# Minibinder variants against a Cutibacterium DUF6093 family protein

Target sequence: MNISSLLGQARQMHLQLLTDTGIVERQGAPTVDELGTEHPTWEPVDRALPMLVQHVTRLASGAISSAGEPGLVVDHVAKLPMDVDVQLGDRVTVTGSHDPANLGAWFVTEVERQGWAITRRVHLERTWHSPSTPHS

Starting binder: SNFFNEEAQREARREMDRLLERAQEAHRAGDPERKRRLLRELRDLIQRAFVEDLIDDDEFDARIVAQLQLAQQ

Predicted structure:
């Protein structure tokens, strides 16, 4: 079997590892409540999207545990199909996952600019930060 | 700083390299059962490393191709 066919098999196996499911939404026009507080609205960009939510452990700058060990921080990353138009500030709601801790709403804090053929890597946080709201 | 993840990356790569080498040795020795077991372990490690964000897409593809090539010999 030639290299091109083997590469195709590897790429199919790669896509099969996107076993989480979620929805990508984008902030629409905010609403304003009776107190003058703005509330975000969310419009779907993509539904029932395969993805892989991962956690990456790193050392926090300057953080030291009570035992004198470096402080560990868990960052979350999602890999999405390359053709998904995901952007900074989008809401990613994980609706299915092998790890229940992944479920629920996440917010995109960074989109990596990668020339990768199959997936796009984005950084996630649980807390929404409104780039368009002066009173975030 | 991602120093902790870098050590895990190096360990995963070392083990992936070692498993492939051992599978090649089993192939040369005419031991197909040991070869199959080692290639299965290698595939599982490559997949875990990808799921844990220790290797990128291109590295995953390259390592799986090498594993498949040996499996078909």
């Amino acid at each position: 079997m030639n290299i091109s066919s083997l590469l195709g098999q590897a790429r199919q196996m790669h896509l099969q590892l996107l076993t989480d499911t979620g929805i990508v939404e984008r902030q629409g026009a905010p609403t304003v409540d009776e107190l003058g507080t703005e509330h975000p609205t969310w419009e779907p960009v993509d539904r029932a999207l395969p993805m892989l939510v991962q956690h990456v452990t790193r050392l926090a700058s300057g953080a030291i545990s009570s035992a004198g060990e470096p402080g560990l921080v868990v960052d979350h990353v999602a890999k999405l199909p390359m053709d998904v138009d995901v952007q900074l500030g989008d809401r990613v709601t994980v609706t299915g996952s092998h790890d229940p801790a992944n479920l629920g709403a996440w917010f995109v804090t960074e989109v990596e600019r990668q020339g990768w053929a199959i997936t796009r890597r984005v950084h996630l946080e649980r807390t929404w930060h409104s780039p368009s709201t002066p009173h975030s | 700083s991602n120093f902790f993840n870098e050590e895990a990356q190096r360990e995963a790569r070392r083990e992936m390299d070692r498993l492939l080498e051992r599978a090649q040795e089993a192939h040369r020795a005419g031991d197909p059962e040991r070869k199959r077991r080692l290639l299965r372990e290698l595939r599982d490690l490559i997949q875990r490393a990808f799921v844990e964000d220790l290797i990128d897409d291109d590295e995953f593809d390259a390592r799986i191709v090498a594993q498949l090539q040996l499996a078909q010999q």

All structures and effects described here are computed predictions, not measurements.

## Binder helices 2 and 3

For Asp57Thr + Phe60Gln, predicted affinity falls far below that of the starting baseline. In helix 3, Asp57 hydrogen-bonds to target His14 and Thr119, while Phe60 lies against target Met13, His14 and Leu17. The variant has no reliable placement, perhaps because it removes both a carboxylate and a large nonpolar ring.

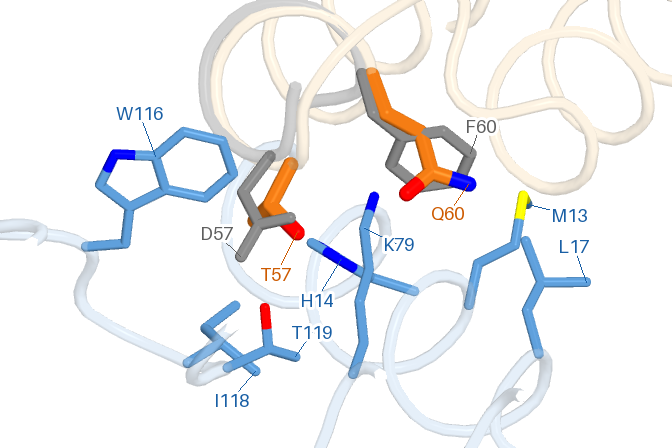
Asp57Thr + Phe60Gln overlaid on the baseline pose near Met13, His14, Leu17 and Thr119, with old side chains gray, new ones orange and target residues blue. Each close-up shows one of several predicted models, with close polar atoms joined by dashes; some don't hold up in repeat predictions, and the text doesn't count them.

With Phe50Tyr + Asp56Leu, the binder is predicted to be a tighter partner. At the end of helix 2, Tyr50 keeps the ring contacts with target His14, Leu17 and Lys79 and adds a hydrogen bond to His14. Loop residue 56, previously without a stable contact, now grazes target Gln114 and Arg121. Either swap could be responsible, and both enter the baseline.

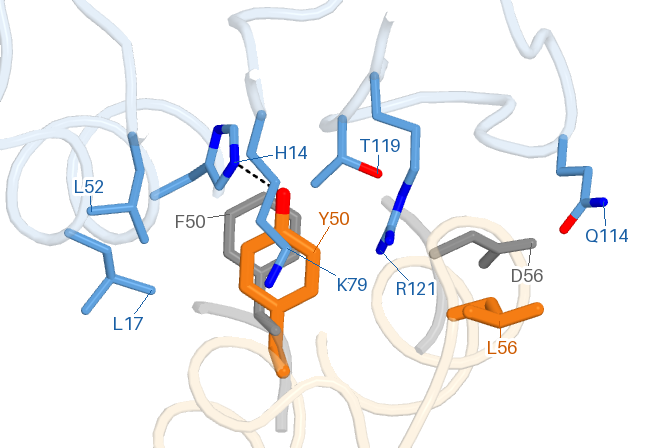
Phe50Tyr + Asp56Leu beside target His14, Leu17, Lys79, Gln114 and Arg121.

The computed verdict on Gln69Ala is improved binding, and the swap is kept. Gln69 in helix 3 only brushes target Leu6, and alanine similarly skims Met1 and Leu6. These contacts do not explain the gain, although alanine generally favors helices.

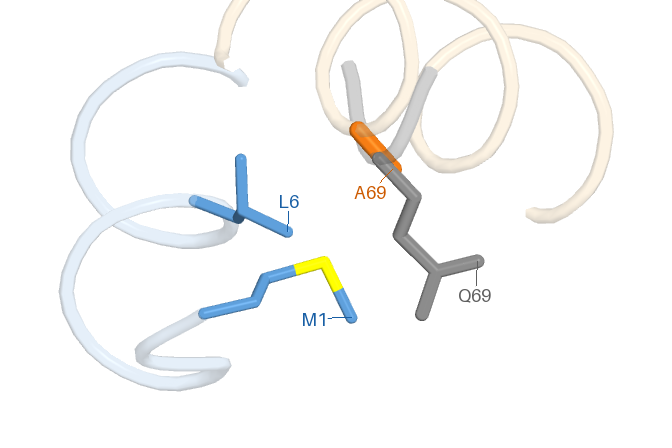
Gln69Ala near target Met1 and Leu6.

In the case of Arg43His + Gln47Asp, predicted binding suffers greatly. These helix 2 residues originally rest on target Met13 and Leu17, respectively, and the variant cannot be placed with confidence. Shorter side chains may cover this nonpolar surface poorly.

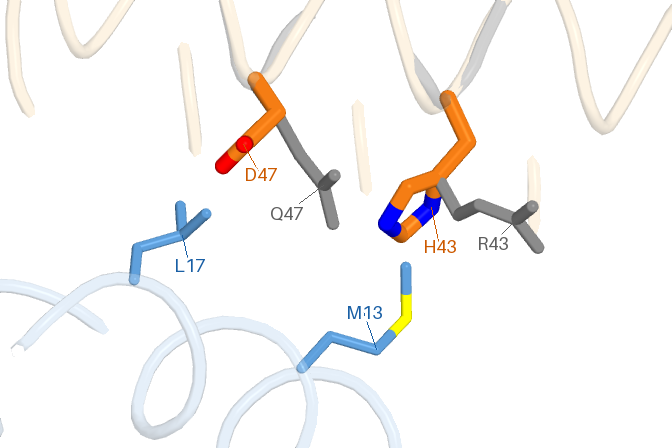
Arg43His + Gln47Asp overlaid on the baseline pose at target Met13 and Leu17.

Under Asp57Asn + Asp58Asn, modelled binding is better, and both swaps are carried forward. At the start of helix 3, residue 57 gives up a salt bridge to target Arg121 and now hydrogen-bonds to Gln114 as well as Thr119. Residue 58 stays against target Gln114 but loses a backbone hydrogen bond with Trp116. Less negative charge may suit this site.

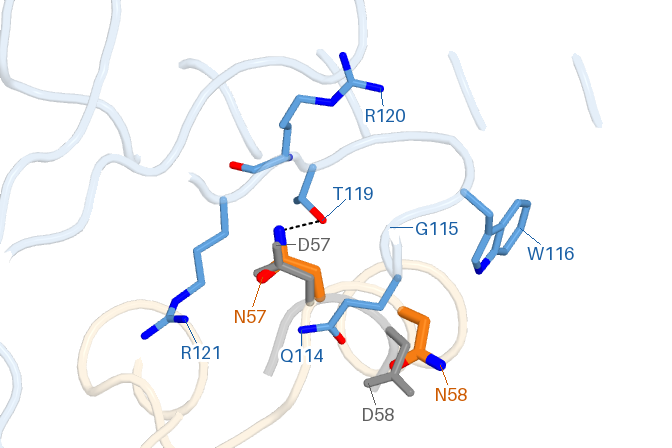
Asp57Asn + Asp58Asn among target Gln114, Trp116, Thr119 and Arg121.

## Helix 3 and the chain ends

Ser1Val + Asp61Leu brings a steep decline in predicted affinity and leaves no dependable pose. The binder's N-terminal Ser1 only grazes target Arg58, whereas Asp61 in helix 3 hydrogen-bonds to the target's loop backbone from Trp116 through Thr119. Leucine's side chain cannot accept such bonds, making it the likelier cause.

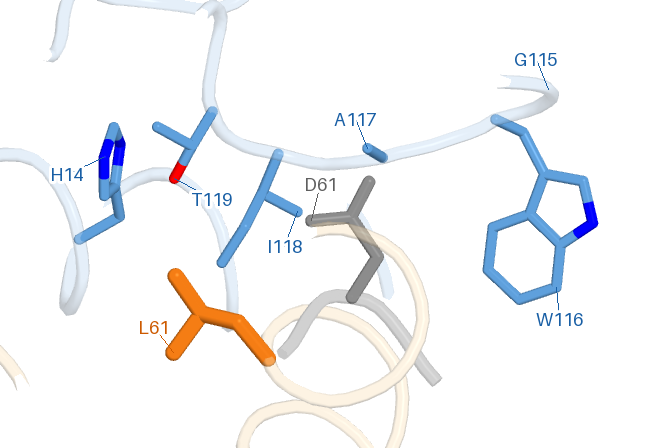
Asp61Leu beside target Trp116, Ala117, Ile118 and Thr119.

If Gln72Tyr is introduced, the binder is expected to be a much looser partner. Near the end of helix 3, Gln72 touches target Met1, but the tyrosine finds no lasting contact. Farther away, binder Asn57 and Asp61 lose hydrogen bonds to target Thr119 and Ile118, suggesting a shifted fit.

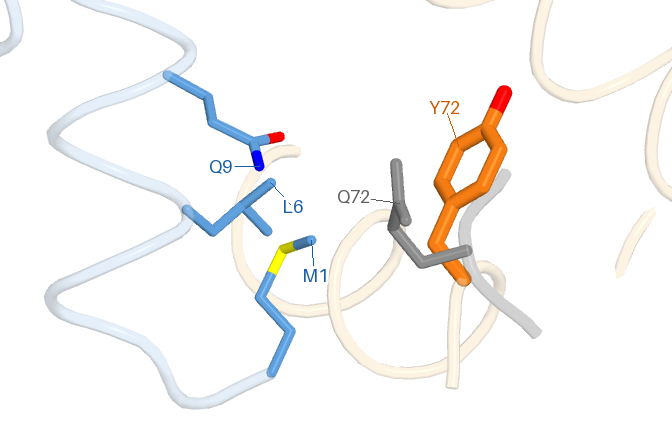
Gln72Tyr near target Met1, Leu6 and Gln9.

The prediction for Glu7Ala + Ile64Ala is sharply worsened binding, without a trustworthy pose. Glu7 in helix 1 has no persistent target contact, while Ile64 in helix 3 sits against target Met13. Trimming that hydrophobic side chain is the more plausible cause.

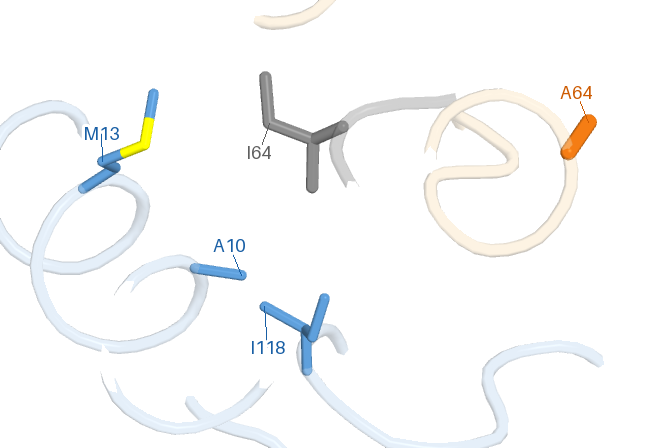
Ile64Ala overlaid on the baseline pose near target Ala10, Met13 and Ile118.

With Gln67Met + Gln72Tyr, predicted binding is essentially unaffected, and neither swap is kept. Unlike the glutamine it replaces in helix 3, Met67 reaches target Met13, while binder Ile64 moves from Met13 to Ala10. Tyr72 now touches target Met1 and hydrogen-bonds to Gln9. Met67 appears to offset the cost of Tyr72, so the tyrosine's effect depends on its neighbors.

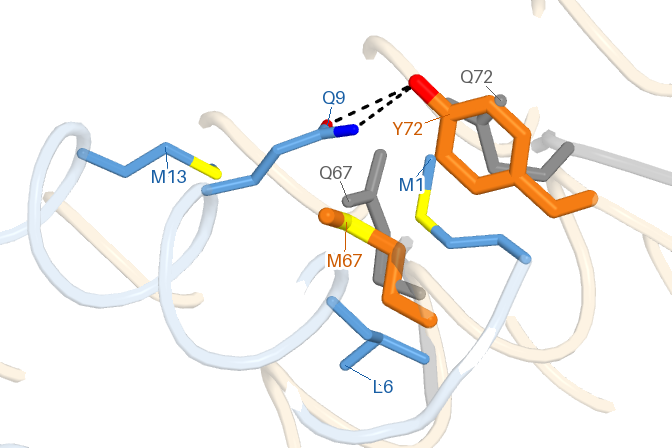
Gln67Met + Gln72Tyr with target Met1, Leu6, Gln9 and Met13.

## The surface from target Met13 to Thr119

Under the reversion Asn57Asp, computed binding is about the same, and the baseline keeps Asn57. Aspartate restores the salt bridge to target Arg121 but lies near the like-charged Glu112, effects that may cancel. Since either residue serves here, the earlier gain from the paired asparagines probably comes mainly from Asn58.

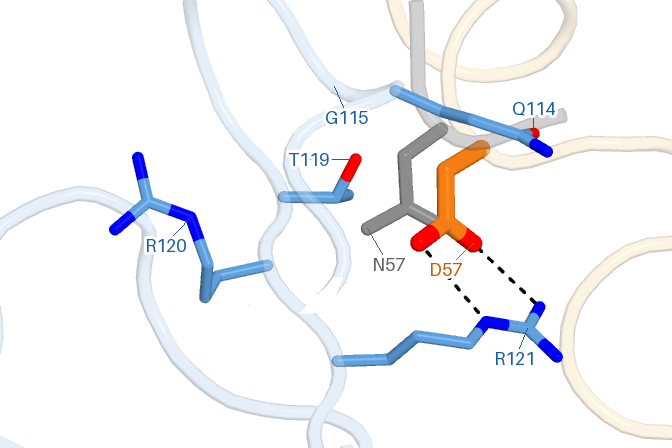
Asn57Asp among target Gln114, Thr119 and Arg121.

Arg43His alone lowers predicted affinity. Histidine still touches target Met13, but binder Ile64 loses its own contact there, so arginine's long, flexible chain may support better packing. The decline is smaller than with Arg43His + Gln47Asp, suggesting that Asp47 adds a cost.

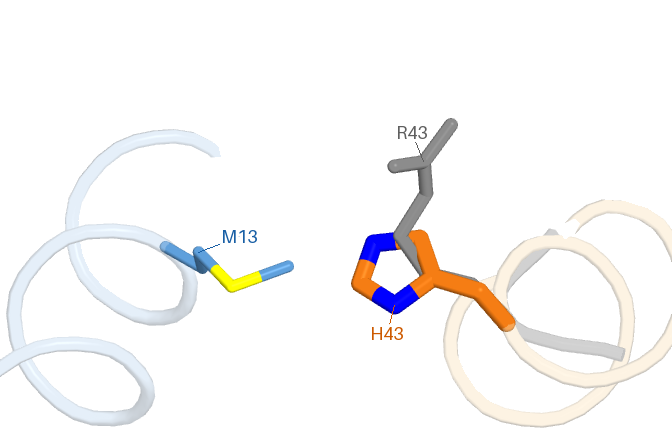
Arg43His at target Met13.

Given Gln47Tyr + Leu56Asn, the binder is modelled as a far weaker partner, with no settled placement. In the baseline, Gln47 meets target Leu17 and Leu56 rests on target Gln114. A bulky ring could crowd the first site, or asparagine could weaken packing at the second; the pair does not distinguish these.

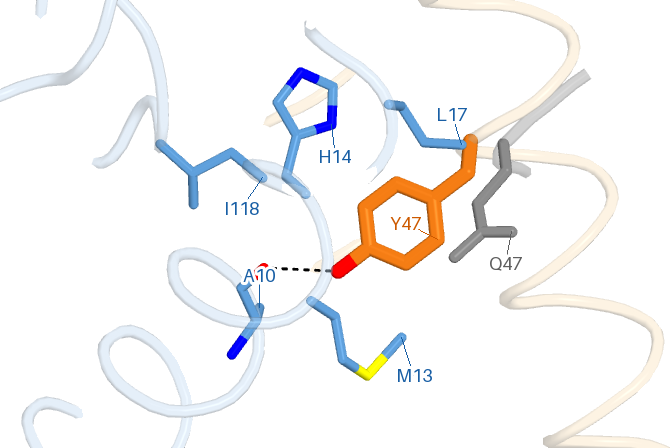
Gln47Tyr near target Met13, His14, Leu17 and Ile118.

For Asp61Leu alone, the computed verdict is greatly worsened binding, with no reliable pose. This swap therefore does its damage without Ser1Val. The likely reason is that leucine deprives the target backbone at Trp116 through Thr119 of its hydrogen-bond partner.

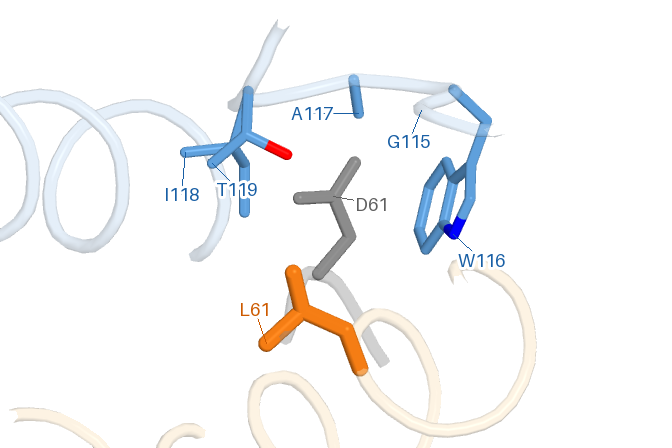
Asp61Leu overlaid on the baseline pose beside target Gly115 through Thr119.

As for Arg43His + Asp61Leu, predicted binding suffers heavily. His43 retains target Met13, but Leu61 leaves the target loop and lies against Ala10. Binder Tyr50 and Asn57 also lose interactions with target Thr119. A new nonpolar contact apparently cannot replace the aspartate's polar network.

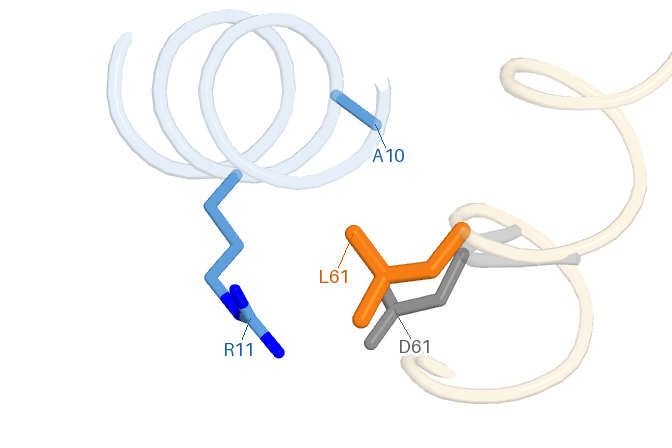
Asp61Leu near target Ala10 and Arg11, with the baseline binder overlaid on the variant's pose.

Under Ile64Ala alone, expected binding is far worse and the placement is uncertain, so the loss does not require Glu7Ala. A methyl group probably cannot fill the space that isoleucine occupies against target Met13.

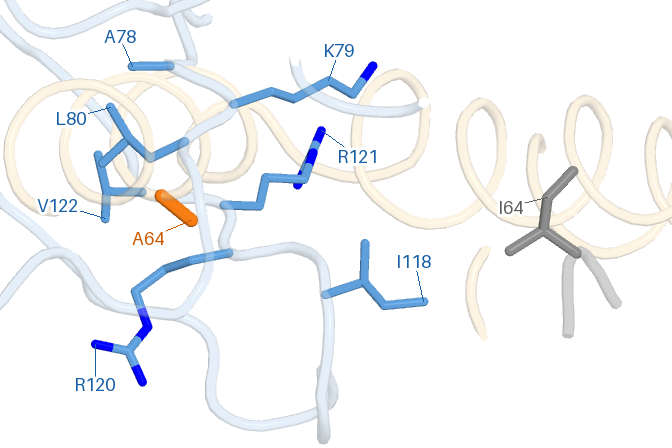
Ile64Ala overlaid on the baseline pose, with target Lys79, Ile118, Arg120 and Arg121 among the residues drawn.

## Binder loops and target Gln114

Phe4Thr + Asn58Leu produces a large drop in predicted affinity. In the binder's N-terminal loop, Phe4 packs against target Thr57, a contact that threonine fails to hold. Leu58 only skims target Gln114, and binder Asn57 and Asp61 lose hydrogen bonds to the target's Gln114 to Thr119 stretch. Both swaps may contribute.

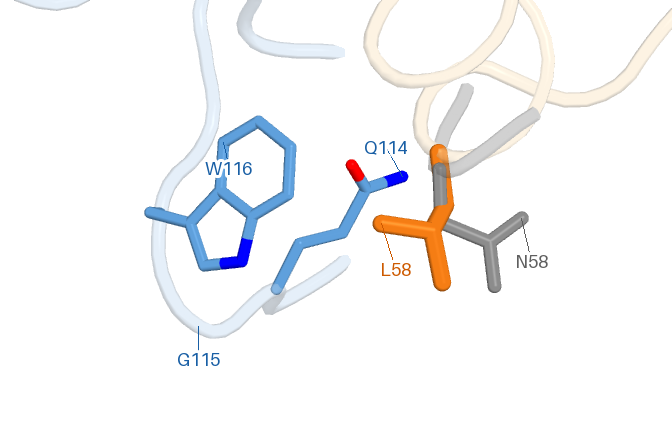
Asn58Leu beside target Gln114, Gly115 and Trp116.

If Leu56Val + Asn58Gln is built in, the binder is predicted to hold the target more loosely. Gln58 still contacts target Gln114, but the shorter Val56 no longer does so consistently. Binder Asn57 loses backbone hydrogen bonds to target Gln114 and Thr119, suggesting that its neighbors help position it.

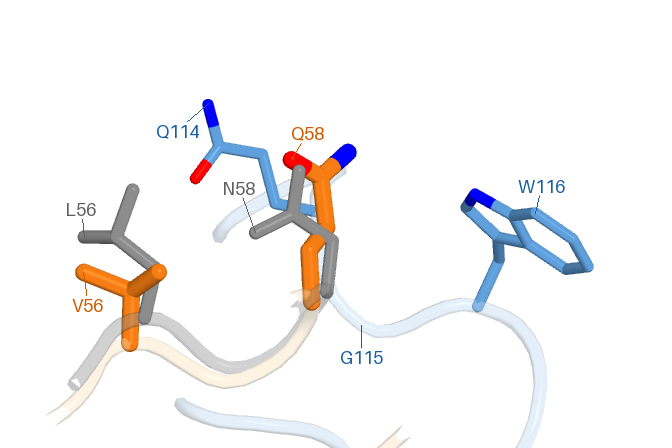
Leu56Val + Asn58Gln near target Gln114, Gly115 and Trp116.

The modelled verdict on Phe4Asn + Leu56Ser is worsened binding. Neither small polar replacement maintains the original contact, with target Thr57 and Gln114 respectively, and binder Asn57 again loses its backbone hydrogen bonds. Reduced packing is a plausible cause, though the two swaps' shares are unknown.

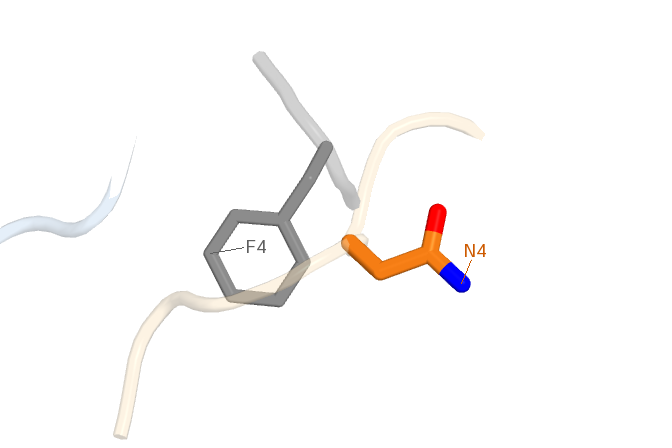
Phe4Asn with the baseline binder overlaid on the variant's pose and no target residue close enough to draw.

## What the target wants from a binder

The best design combines Phe50Tyr, Asp56Leu, Asp57Asn, Asp58Asn and Gln69Ala. It has a confidently modelled interface and is predicted to bind far better than the starting binder.

Final binder: SNFFNEEAQREARREMDRLLERAQEAHRAGDPERKRRLLRELRDLIQRAYVEDLILNNEFDARIVAQLALAQQ

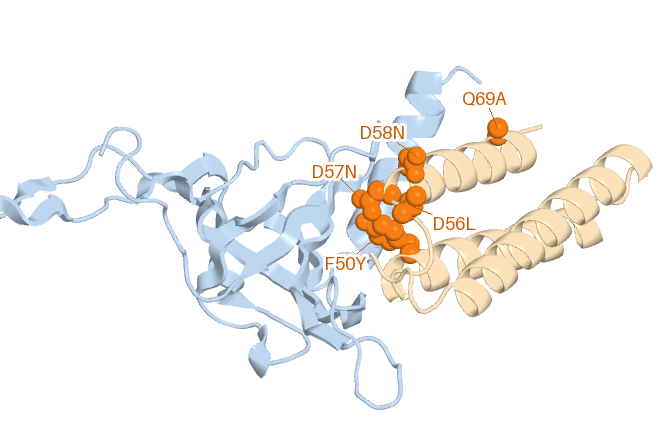
The final complex, with the target pale blue, the binder pale orange and side chains that differ from the start as orange spheres.

The predictions favor nonpolar coverage of the target helix bearing Met13, His14 and Leu17. Single swaps support a sizeable hydrophobic side chain at binder position 64 and a long arginine at 43. Paired swaps are consistent with keeping Gln47, an aromatic ring at 60, and tyrosine at 50, which combines packing with a hydrogen bond to target His14.

At the target's Gln114 to Thr119 stretch, the predictions favor hydrogen-bonding partners, above all binder Asp61. Position 57 accepts asparagine or aspartate, and 58 appears to prefer asparagine. Leu56 and Phe4 supply flanking contacts, though the evidence for each comes only from combined swaps. Binder Asp53, never varied, forms salt bridges with target Lys79 and Arg121.

Near the binder's C-terminus, the predictions favor alanine at 69 and glutamine at 72. They argue against leucine at 61, alanine at 64, histidine at 43, and tyrosine at 72 unless Met67 accompanies it.